# Antibody Fv variants against a four-helix bundle protein

The target is a four-helix bundle protein from Acidobacteriota: MASSYDDLRAWKQAMDLALAIYRNTRGFPKEELYGLTAQLRRAAVSVPSNIAEGKGRSSDKDFVLFLHHARGSLLELQTQLAIPTDLHYLTMPQAAQLLEQAEILAKTLNALINALKNPMAA

The starting Fv, numbered sequentially along each chain: VH: EVQLVQSGAEVKKPGASVKVSCKASGYTFTSYYMHWVRQAPGQGLEWIGGILPLLGKAFYRRKFQGRVTMTADTSTSTVYMELSSLRSEDTAVYYCARFWYVNPRTQYWGQGTLVTVSS VL: DVQVTQSPSSLSASVGDRVTITCRSSESLLYFDGINKLSWYLHKPGKAPQLLIYEASNRLSGVPDRFSGSGSGTDFTLTISSLQPEDFATYYCQQFLYDPLTFGQGTKVEIK

Predicted complex (target, then binder):
């Protein structure tokens, strides 16, 4: 029950972030389409993809491995967002909103990983 | 709970520099912009700039560009704002603040630091 | 820079009066998510600014029902339906969509 609820929350947060990245990158220069735009979108989509693939695995150990991959993609995205902000493709408020969404998701992922690694000792 | 605690009041002469600190607690310090806003006597609120500690990236309002430097010390969860070449017009109460953009219901403001520039 | 301009700059009012403050932005504050990135603050001397309204029309928890925000795009309004003694303060609108973040010049609400 708790795992299923947390899985849904993590996945929905990841999908919302991916959609926000697509919407916020629509206005990037066309020369970035296969550069920075593609890199950001790839990292953003990888997060919910890894959550979903991990959920489909037969063990919690396998699920945790994919959740670590999701967290890795999320860190990549957070780091990459500095570049369009410095280049003024994003305003600082737009970048701040995306980074806050990423941090909320990071907390959700960490909580889910910890719950799967350290089930209650009862 | 989130707390922002600023350094104490400063009195400076024109041409000097001031460095105001803002120590944060109760949240993931590195992941959120910290903003600086000031109010000079008889004036409105003025945004000075902001810094994202995770990346060490700061953005400044154009009128302060070249005179302001914002830094973050992740080991102490403290942000600093240094304003150089002080003028009497820089006399103000300086606030650090954390804005929450996704759910802007929650904001935290420091207590304010009075900086007085007098000749 | 995106300018946000308030009207009036000051006003005198009595307890119980209806007060309306306008904020006009030089650029649309309506973002792709359908949300207007405008906040309203109350500020009293010696205290930090206090958030009243976020996203143009959403009242912060704990803010009295007499405060309401409305508007979209470039034109926004803060209304205080029945002014109370504690409402005498300076009010600011602030946009948070564009660099730099900008505040309106403020509206001082004084006792008549």
């Amino acid at each position: 029950m708790a795992s299923s609820y947390d899985d849904l929350r993590a996945w929905k947060q990841a999908m919302d972030l991916a959609l926000a990245i697509y919407r916020n990158t629509r206005g990037f220069p066309k020369e970035e389409l296969y550069g920075l735009t593609a890199q950001l979108r790839r990292a953003a989509v990888s997060v919910p993809s890894n959550i979903a693939e991990g959920k489909g695995r037969s063990s919690d150990k396998d699920f945790v491995l994919f959740l670590h991959h999701a967290r890795g993609s999320l860190l990549e995205l957070q780091t990459q967002l500095a570049i369009p902000t410095d280049l003024h493709y994003l305003t600082m408020p737009q970048a701040a909103q995306l980074l806050e969404q990423a941090e909320i998701l990071a907390k959700t992922l960490n909580a889910l990983i910890n719950a799967l690694k350290n089930p209650m000792a009862a | 709970e989130v707390q922002l605690v600023q350094s104490g009041a400063e009195v400076k002469k024109p041409g000097a520099s001031v460095k105001v600190s803002c120590k944060a607690s109760g949240y993931t310090f590195t992941s959120y912009y910290m903003h600086w806003v000031r109010q000079a006597p008889g004036q409105g609120l003025e945004w000075i700039g902001g810094i994202l500690p995770l990346l060490g990236k700061a953005f400044y309002r154009r009128k302060f560009q070249g005179r302001v430097t914002m830094t973050a010390d992740t080991s102490t969860s403290t942000v600093y704002m240094e304003l150089s070449s002080l003028r009497s017009e820089d006399t103000a109460v300086y606030y650090c603040a954390r804005f929450w953009y996704v759910n802007p219901r929650t904001q935290y403001w420091g207590q304010g630091t009075l900086v007085t520039v007098s000749s | 820079d995106v300018q946000v301009t308030q009207s009036p700059s000051s006003l005198s009012a009595s307890v119980g009066d209806r007060v309306t403050i306008t904020c006009r932005s030089s650029e649309s504050l309506l973002y792709f998510d359908g949300i207007n990135k405008l906040s309203w603050y109350l500020h009293k001397p010696g205290k930090a600014p206090q958030l009243l309204i976020y996203e143009a029309s959403n009242r912060l928890s704990g803010v009295p029902d007499r405060f309401s925000g409305s508007g979209s795009g470039t034109d926004f309004t803060l209304t205080i339906s029945s002014l109370q003694p504690e409402d005498f303060a300076t009010y600011y609108c602030q946009q948070f969509l564009y660099d730099p973040l900008t505040f309106g010049q403020g509206t001082k609400v004084e006792i008549k």

Every structure and every effect on binding described here is a computational prediction, not a measurement.

## Trial 1

Would heavy-chain Y33R be expected to disrupt binding to the target?

Result: Yes, predicted binding weakens, and the starting design remains the current lead. In CDR-H1, Y33 rests against target M92 and A96. With arginine there, the Fv cannot be placed reliably on the target, possibly because a charged group suits this nonpolar patch poorly.

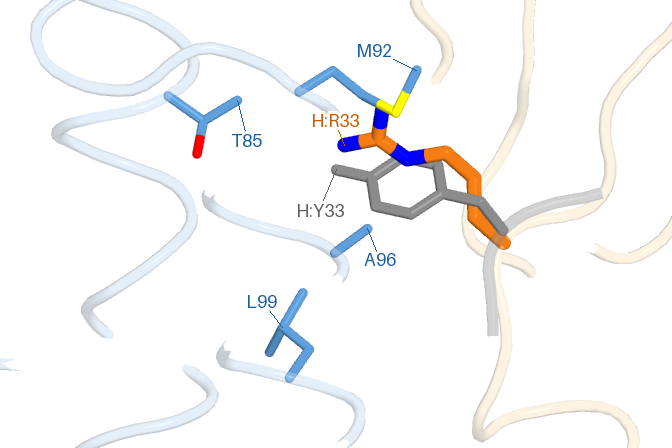
Heavy-chain Y33R overlaid on the earlier pose, with the old side chain in gray, the new one in orange and target T85, M92, A96 and L99 in blue. Only one of the repeated predictions is pictured each time, with dashes for its possible hydrogen bonds; the text goes by what most predictions agree on, which may be fewer bonds.

## Trial 2

Would heavy-chain Y33R/V102A be predicted to mature affinity?

Result: No, predicted affinity erodes, and neither edit is kept. In CDR-H3, V102 touches target Q97, E100, Q101 and I104, a surface that alanine would cover less fully. The variant has no dependable pose, and since Y33R is unfavorable alone, the effect of V102A is unclear.

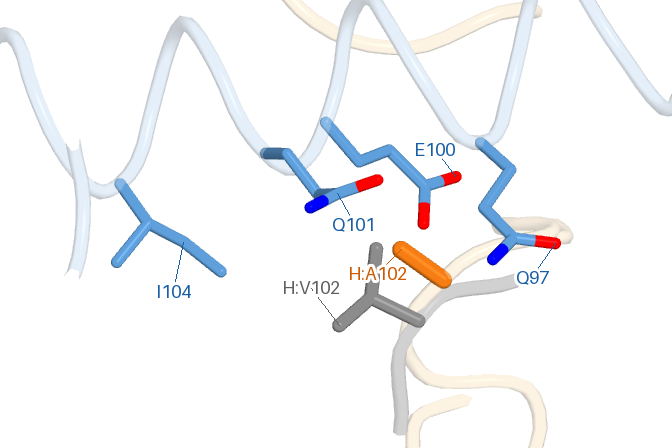
Heavy-chain V102A overlaid on the earlier pose, beside target Q97, E100, Q101 and I104.

## Trial 3

Is this binder improved by heavy-chain T28V with light-chain F96N?

Result: It appears not; predicted binding worsens, and both edits are dropped. T28 in CDR-H1 hydrogen-bonds to target E103, which a valine side chain cannot do. F96 in CDR-L3 only grazes target P93, though it may support the neighboring loops. The modelled complex is uncertain, and either edit could be responsible.

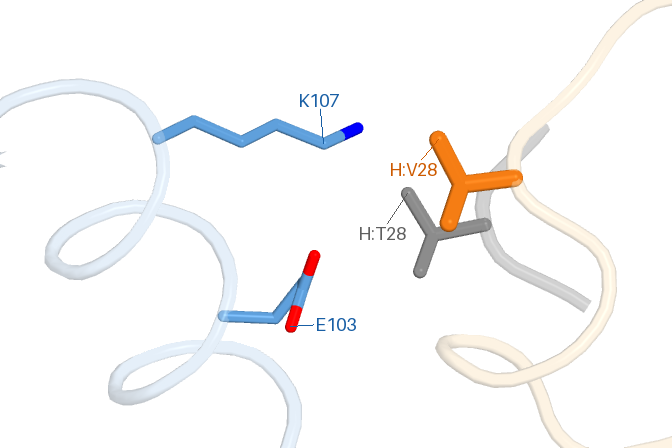
Heavy-chain T28V overlaid on the earlier pose, beside target E103 and K107.

## Trial 4

Would heavy-chain Y33A be expected to disrupt binding?

Result: No, it greatly enhances predicted binding, and this variant becomes the current lead. Alanine gives up most of the tyrosine's contact with target M92 and A96, but heavy-chain L52 now packs against both, and heavy-chain L55 reaches target T85. Removing the ring probably lets CDR-H2 settle closer, outweighing a lost backbone hydrogen bond between light-chain L97 and target T91.

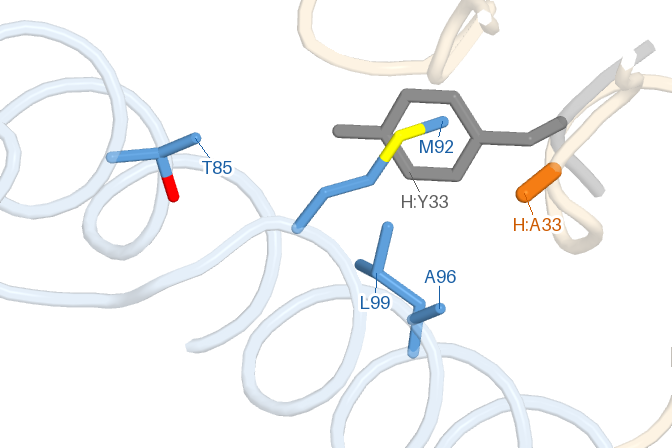
Heavy-chain Y33A with target T85, M92, A96 and L99.

## Trial 5

Would light-chain Y31G be predicted to mature affinity?

Result: No, predicted affinity stays about flat, and the edit is not kept. Y31 in CDR-L1 hydrogen-bonds to target N24, while glycine makes no lasting contact. That bond seems to add little in this design, perhaps because water can replace it.

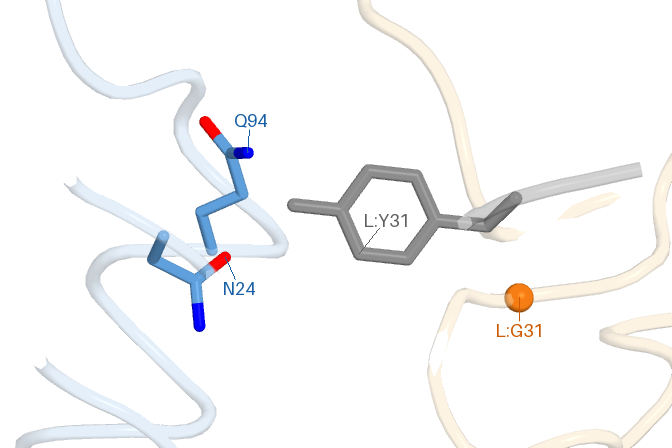
Light-chain Y31G with target N24 and Q94.

## Trial 6

Is this binder improved by heavy-chain L55Y with light-chain F32N?

Result: It appears so; predicted binding improves greatly, and both edits join the current lead. In CDR-H2, Y55 retains the leucine's packing against target L81, A82, T85 and L99 and adds a hydrogen bond to the backbone of target Q78. In CDR-L1, F32 only brushes target R23, whereas N32 lies against it and hydrogen-bonds to its backbone.

Heavy-chain L52 loses its contact with target M92. Both new bonds plausibly help anchor the loops, but their contributions cannot be separated.

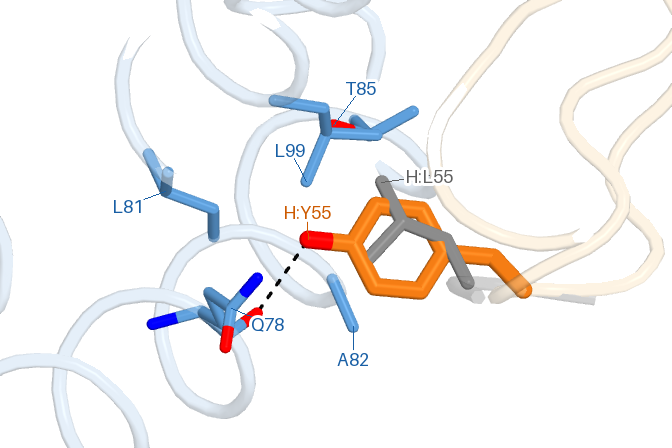
Heavy-chain L55Y with target Q78, L81, A82, T85 and L99.

## Trial 7

Would light-chain D99I be expected to disrupt binding?

Result: No, predicted binding looks undisturbed, and the current lead stands. D99 in CDR-L3 touches target T91 and M92 and hydrogen-bonds to the M92 backbone. Isoleucine instead packs against M92 and P93. Elsewhere some packing is lost, while heavy-chain N103 gains a backbone hydrogen bond to target E100. The gains and losses seem to cancel.

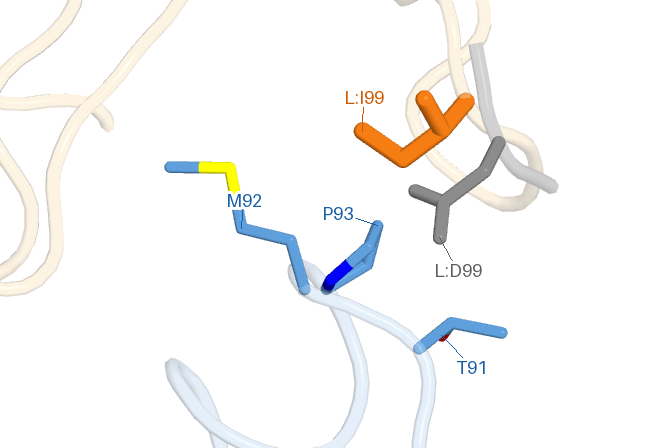
Light-chain D99I with target T91, M92 and P93.

## Trial 8

Would heavy-chain R105E be predicted to mature affinity?

Result: Yes, predicted affinity matures, and the edit joins the current lead. Neither residue at this CDR-H3 position holds a contact with the target, so the effect looks indirect. In the same loop, N103 gains a backbone hydrogen bond to target E100, while Y101 stops packing against that residue. The charge reversal may adjust the loop's shape, but the same shifts accompany a flat outcome in trial 7, so they do not fully explain the gain.

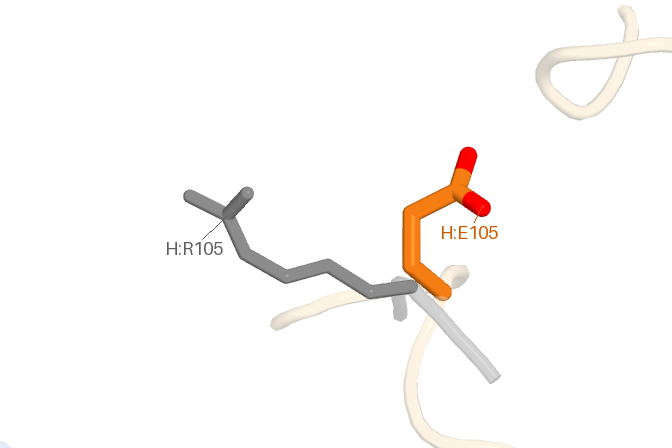
Heavy-chain R105E, with no target residue near enough to draw.

## Trial 9

Is this binder improved by light-chain D33N?

Result: It appears not; predicted binding worsens sharply, and D33 stays. This CDR-L1 aspartate lies against target R23, and the variant finds no reliable pose. Asparagine is nearly the same size but neutral, which suggests that negative charge beside the arginine matters.

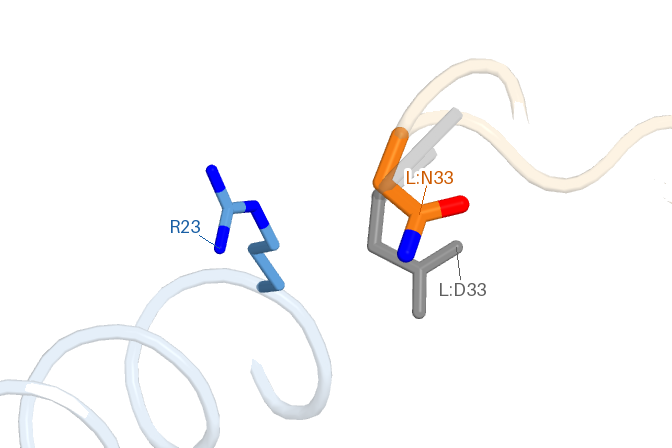
Light-chain D33N overlaid on the earlier pose, beside target R23.

## Trial 10

Would heavy-chain L52V be expected to disrupt binding?

Result: Yes, predicted binding weakens, and L52 stays. This CDR-H2 leucine packs against target A96, while valine only skims target L99. The shorter side chain probably cannot reach far enough, and new packing by heavy-chain K57 against target T85 and H88 does not compensate.

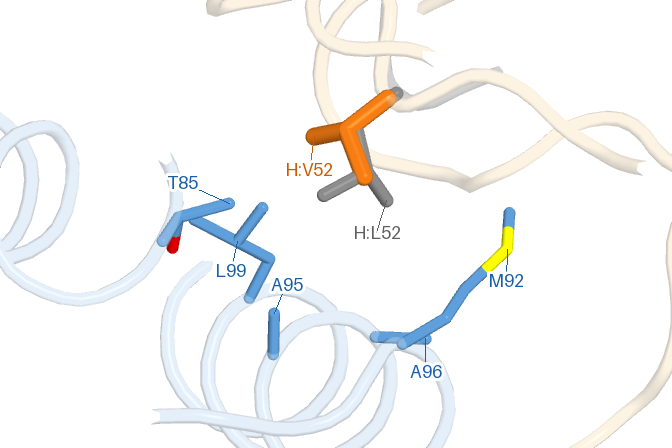
Heavy-chain L52V with target T85, M92, A95, A96 and L99.

## Trial 11

Would heavy-chain Y32D/Y101E be predicted to mature affinity?

Result: No, predicted affinity erodes severely, and both edits are dropped. Y32 in CDR-H1 packs against target E100 and E103, whereas aspartate puts a like charge near E100. Y101 in CDR-H3 covers target P93, A96 and Q97, whereas glutamate touches A96 and E100. Heavy-chain residues 101 to 103 also lose their backbone hydrogen bonds to E100. Repulsion from this acidic patch is a likely cause, though neither edit is tested alone.

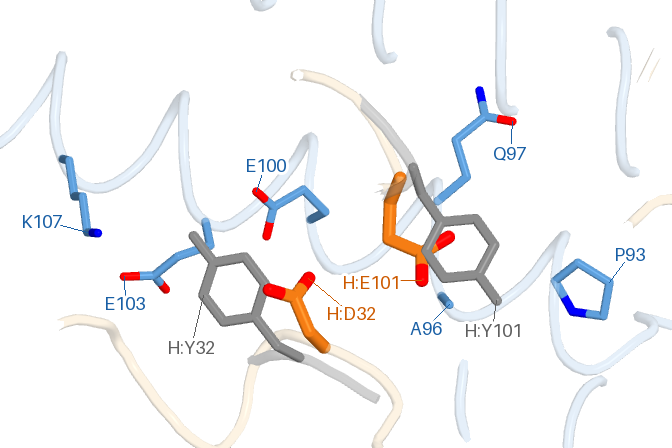
Heavy-chain Y32D/Y101E with target P93, A96, Q97, E100, E103 and K107.

## Trial 12

Is this binder improved by heavy-chain L52D with light-chain F96L?

Result: It appears not; predicted binding worsens greatly, and the current lead stands. No trustworthy pose emerges. Aspartate would bring charge to the spot where L52 meets nonpolar target A96, which is probably costly. F96 has little contact with target P93, but its replacement may also contribute.

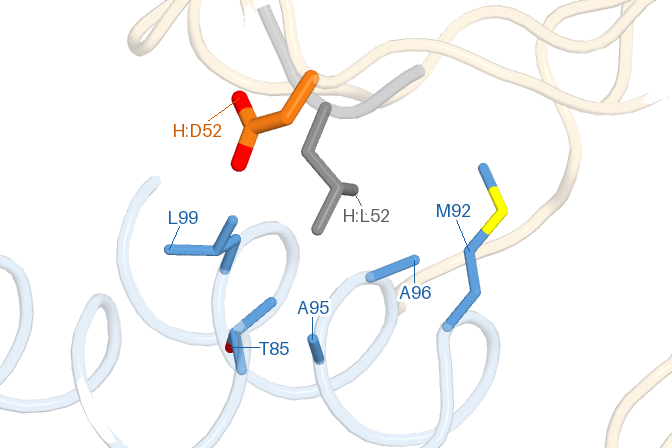
Heavy-chain L52D overlaid on the earlier pose, beside target T85, M92, A95, A96 and L99.

## Trial 13

Would light-chain L97Q be expected to disrupt binding?

Result: No, predicted binding looks undisturbed, and the edit is not carried forward. Leucine and glutamine at this CDR-L3 position both make only glancing contact with target T91 and P93, so the change in polarity probably has little to act on.

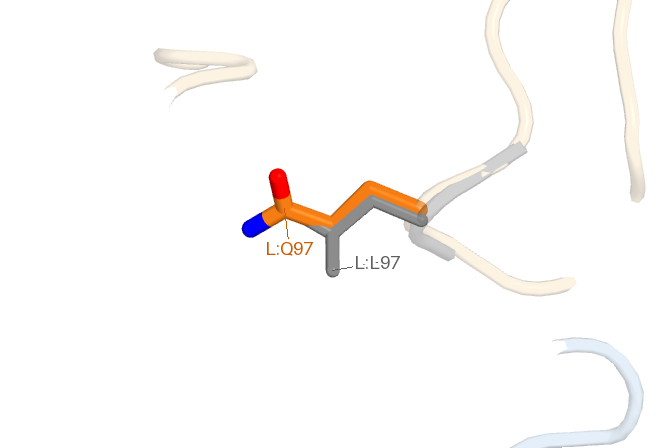
Light-chain L97Q, with no target residue near enough to draw.

## Trial 14

Would heavy-chain Y101G with light-chain Y31T be predicted to mature affinity?

Result: No, predicted affinity erodes, and neither edit is kept. G101 retains the backbone hydrogen bond to target E100 but loses the ring's packing against P93, A96 and Q97. T31 loses the hydrogen bonds that Y31 now makes to target N24 and Q94, and light-chain N32 lets go of target R23.

In exchange, light-chain D33 forms a salt bridge with R23, and light-chain K37 hydrogen-bonds to target Q97. The losses apparently weigh more, though each edit's share is unknown.

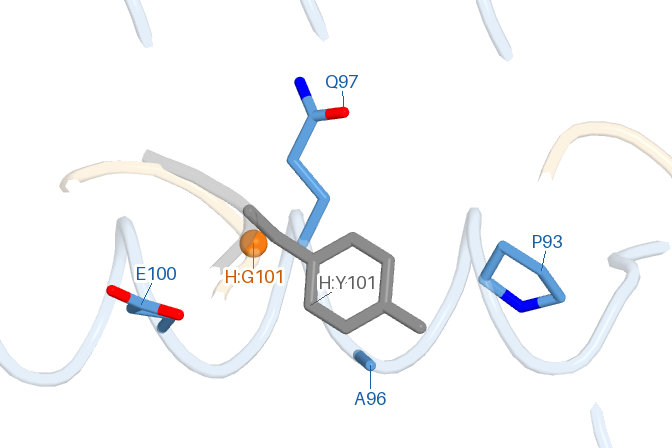
Heavy-chain Y101G with target P93, A96, Q97 and E100.

## Trial 15

Is this binder improved by heavy-chain L54G with light-chain Y31P?

Result: It appears not; predicted binding worsens, and both edits are dropped. L54 in CDR-H2 has only a faint contact with target L99 to lose. P31 gives up the hydrogen bonds to target N24 and Q94, and light-chain N32 loses its bond to the target R23 backbone. Glycine loosens a backbone and proline constrains it, so either could disturb its loop.

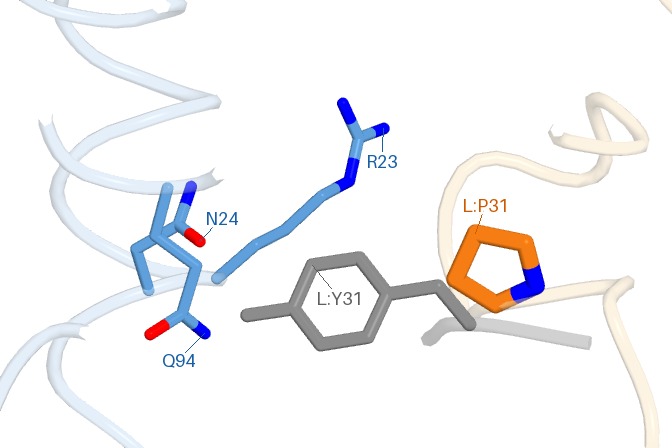
Light-chain Y31P with target R23, N24 and Q94.

## Trial 16

Would heavy-chain A33Y/Y101F be expected to disrupt binding?

Result: Yes, predicted binding is badly disrupted, and the current lead stands. F101 makes the same contacts as Y101. The restored Y33 again packs against target M92 and A96, and despite some gains elsewhere, heavy-chain L52, Y55 and F59 lose contact with target A96, T85 and H88, respectively. Together with trial 4, this suggests that bulk at position 33 holds CDR-H2 away, although a cost from Y101F is not excluded.

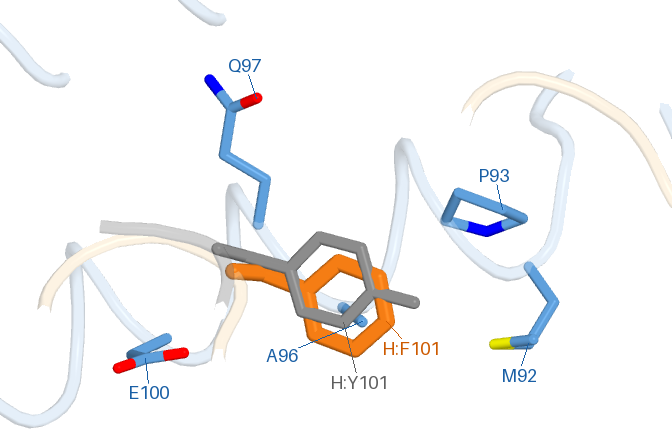
Heavy-chain Y101F with target M92, P93, A96, Q97 and E100.

## Trial 17

Would light-chain D33L be predicted to mature affinity?

Result: No, predicted affinity falls steeply, and D33 stays. With leucine replacing the aspartate beside target R23, the complex cannot be modelled with confidence. Polar asparagine and nonpolar leucine fare similarly, which points to the lost charge as the shared cause.

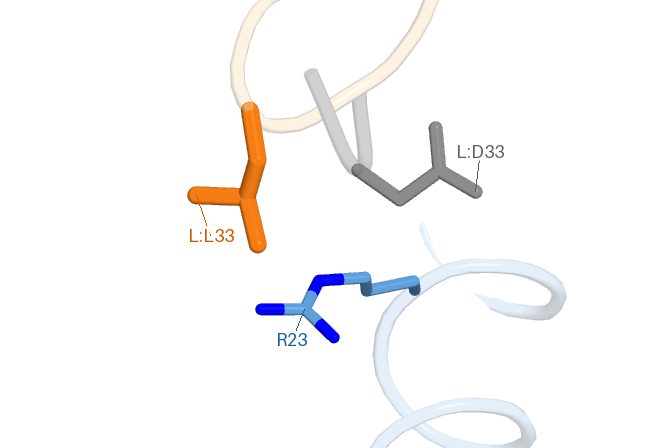
Light-chain D33L overlaid on the earlier pose, beside target R23.

## What this target wants from a binder

The best design carries heavy-chain Y33A/L55Y/R105E and light-chain F32N. Its interface is modelled with confidence, and its predicted binding is far better than that of the start.

Its sequence: VH: EVQLVQSGAEVKKPGASVKVSCKASGYTFTSYAMHWVRQAPGQGLEWIGGILPLYGKAFYRRKFQGRVTMTADTSTSTVYMELSSLRSEDTAVYYCARFWYVNPETQYWGQGTLVTVSS VL: DVQVTQSPSSLSASVGDRVTITCRSSESLLYNDGINKLSWYLHKPGKAPQLLIYEASNRLSGVPDRFSGSGSGTDFTLTISSLQPEDFATYYCQQFLYDPLTFGQGTKVEIK

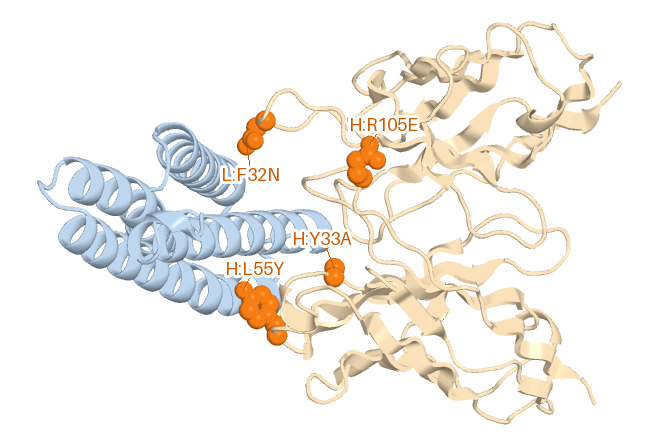
The whole final complex, with the target in pale blue, the binder in pale orange and the side chains that differ from the start as orange spheres.

Around target T85, M92, A96 and L99, the predictions favor a small alanine at heavy-chain 33 and the nonpolar reach of leucine at heavy-chain 52. Heavy-chain Y55 and light-chain N32 are favored as a pair, each combining packing with a hydrogen bond to the target backbone.

Near acidic target E100 and E103, they favor keeping the neutral heavy-chain residues T28, Y32, Y101 and V102, with the CDR-H3 backbone bonded to E100, although these positions are tested only in paired edits. Glutamate is preferred to arginine at heavy-chain 105, away from direct contact. Beside target R23, light-chain 33 appears to need its negative charge. Light-chain D99I and L97Q are tolerated, as is Y31G in an earlier lead, though paired edits replacing Y31 fare worse.

The predictions argue against bulk at heavy-chain 33, a shorter or charged side chain at heavy-chain 52, acidic side chains facing target E100, and a neutral residue at light-chain 33.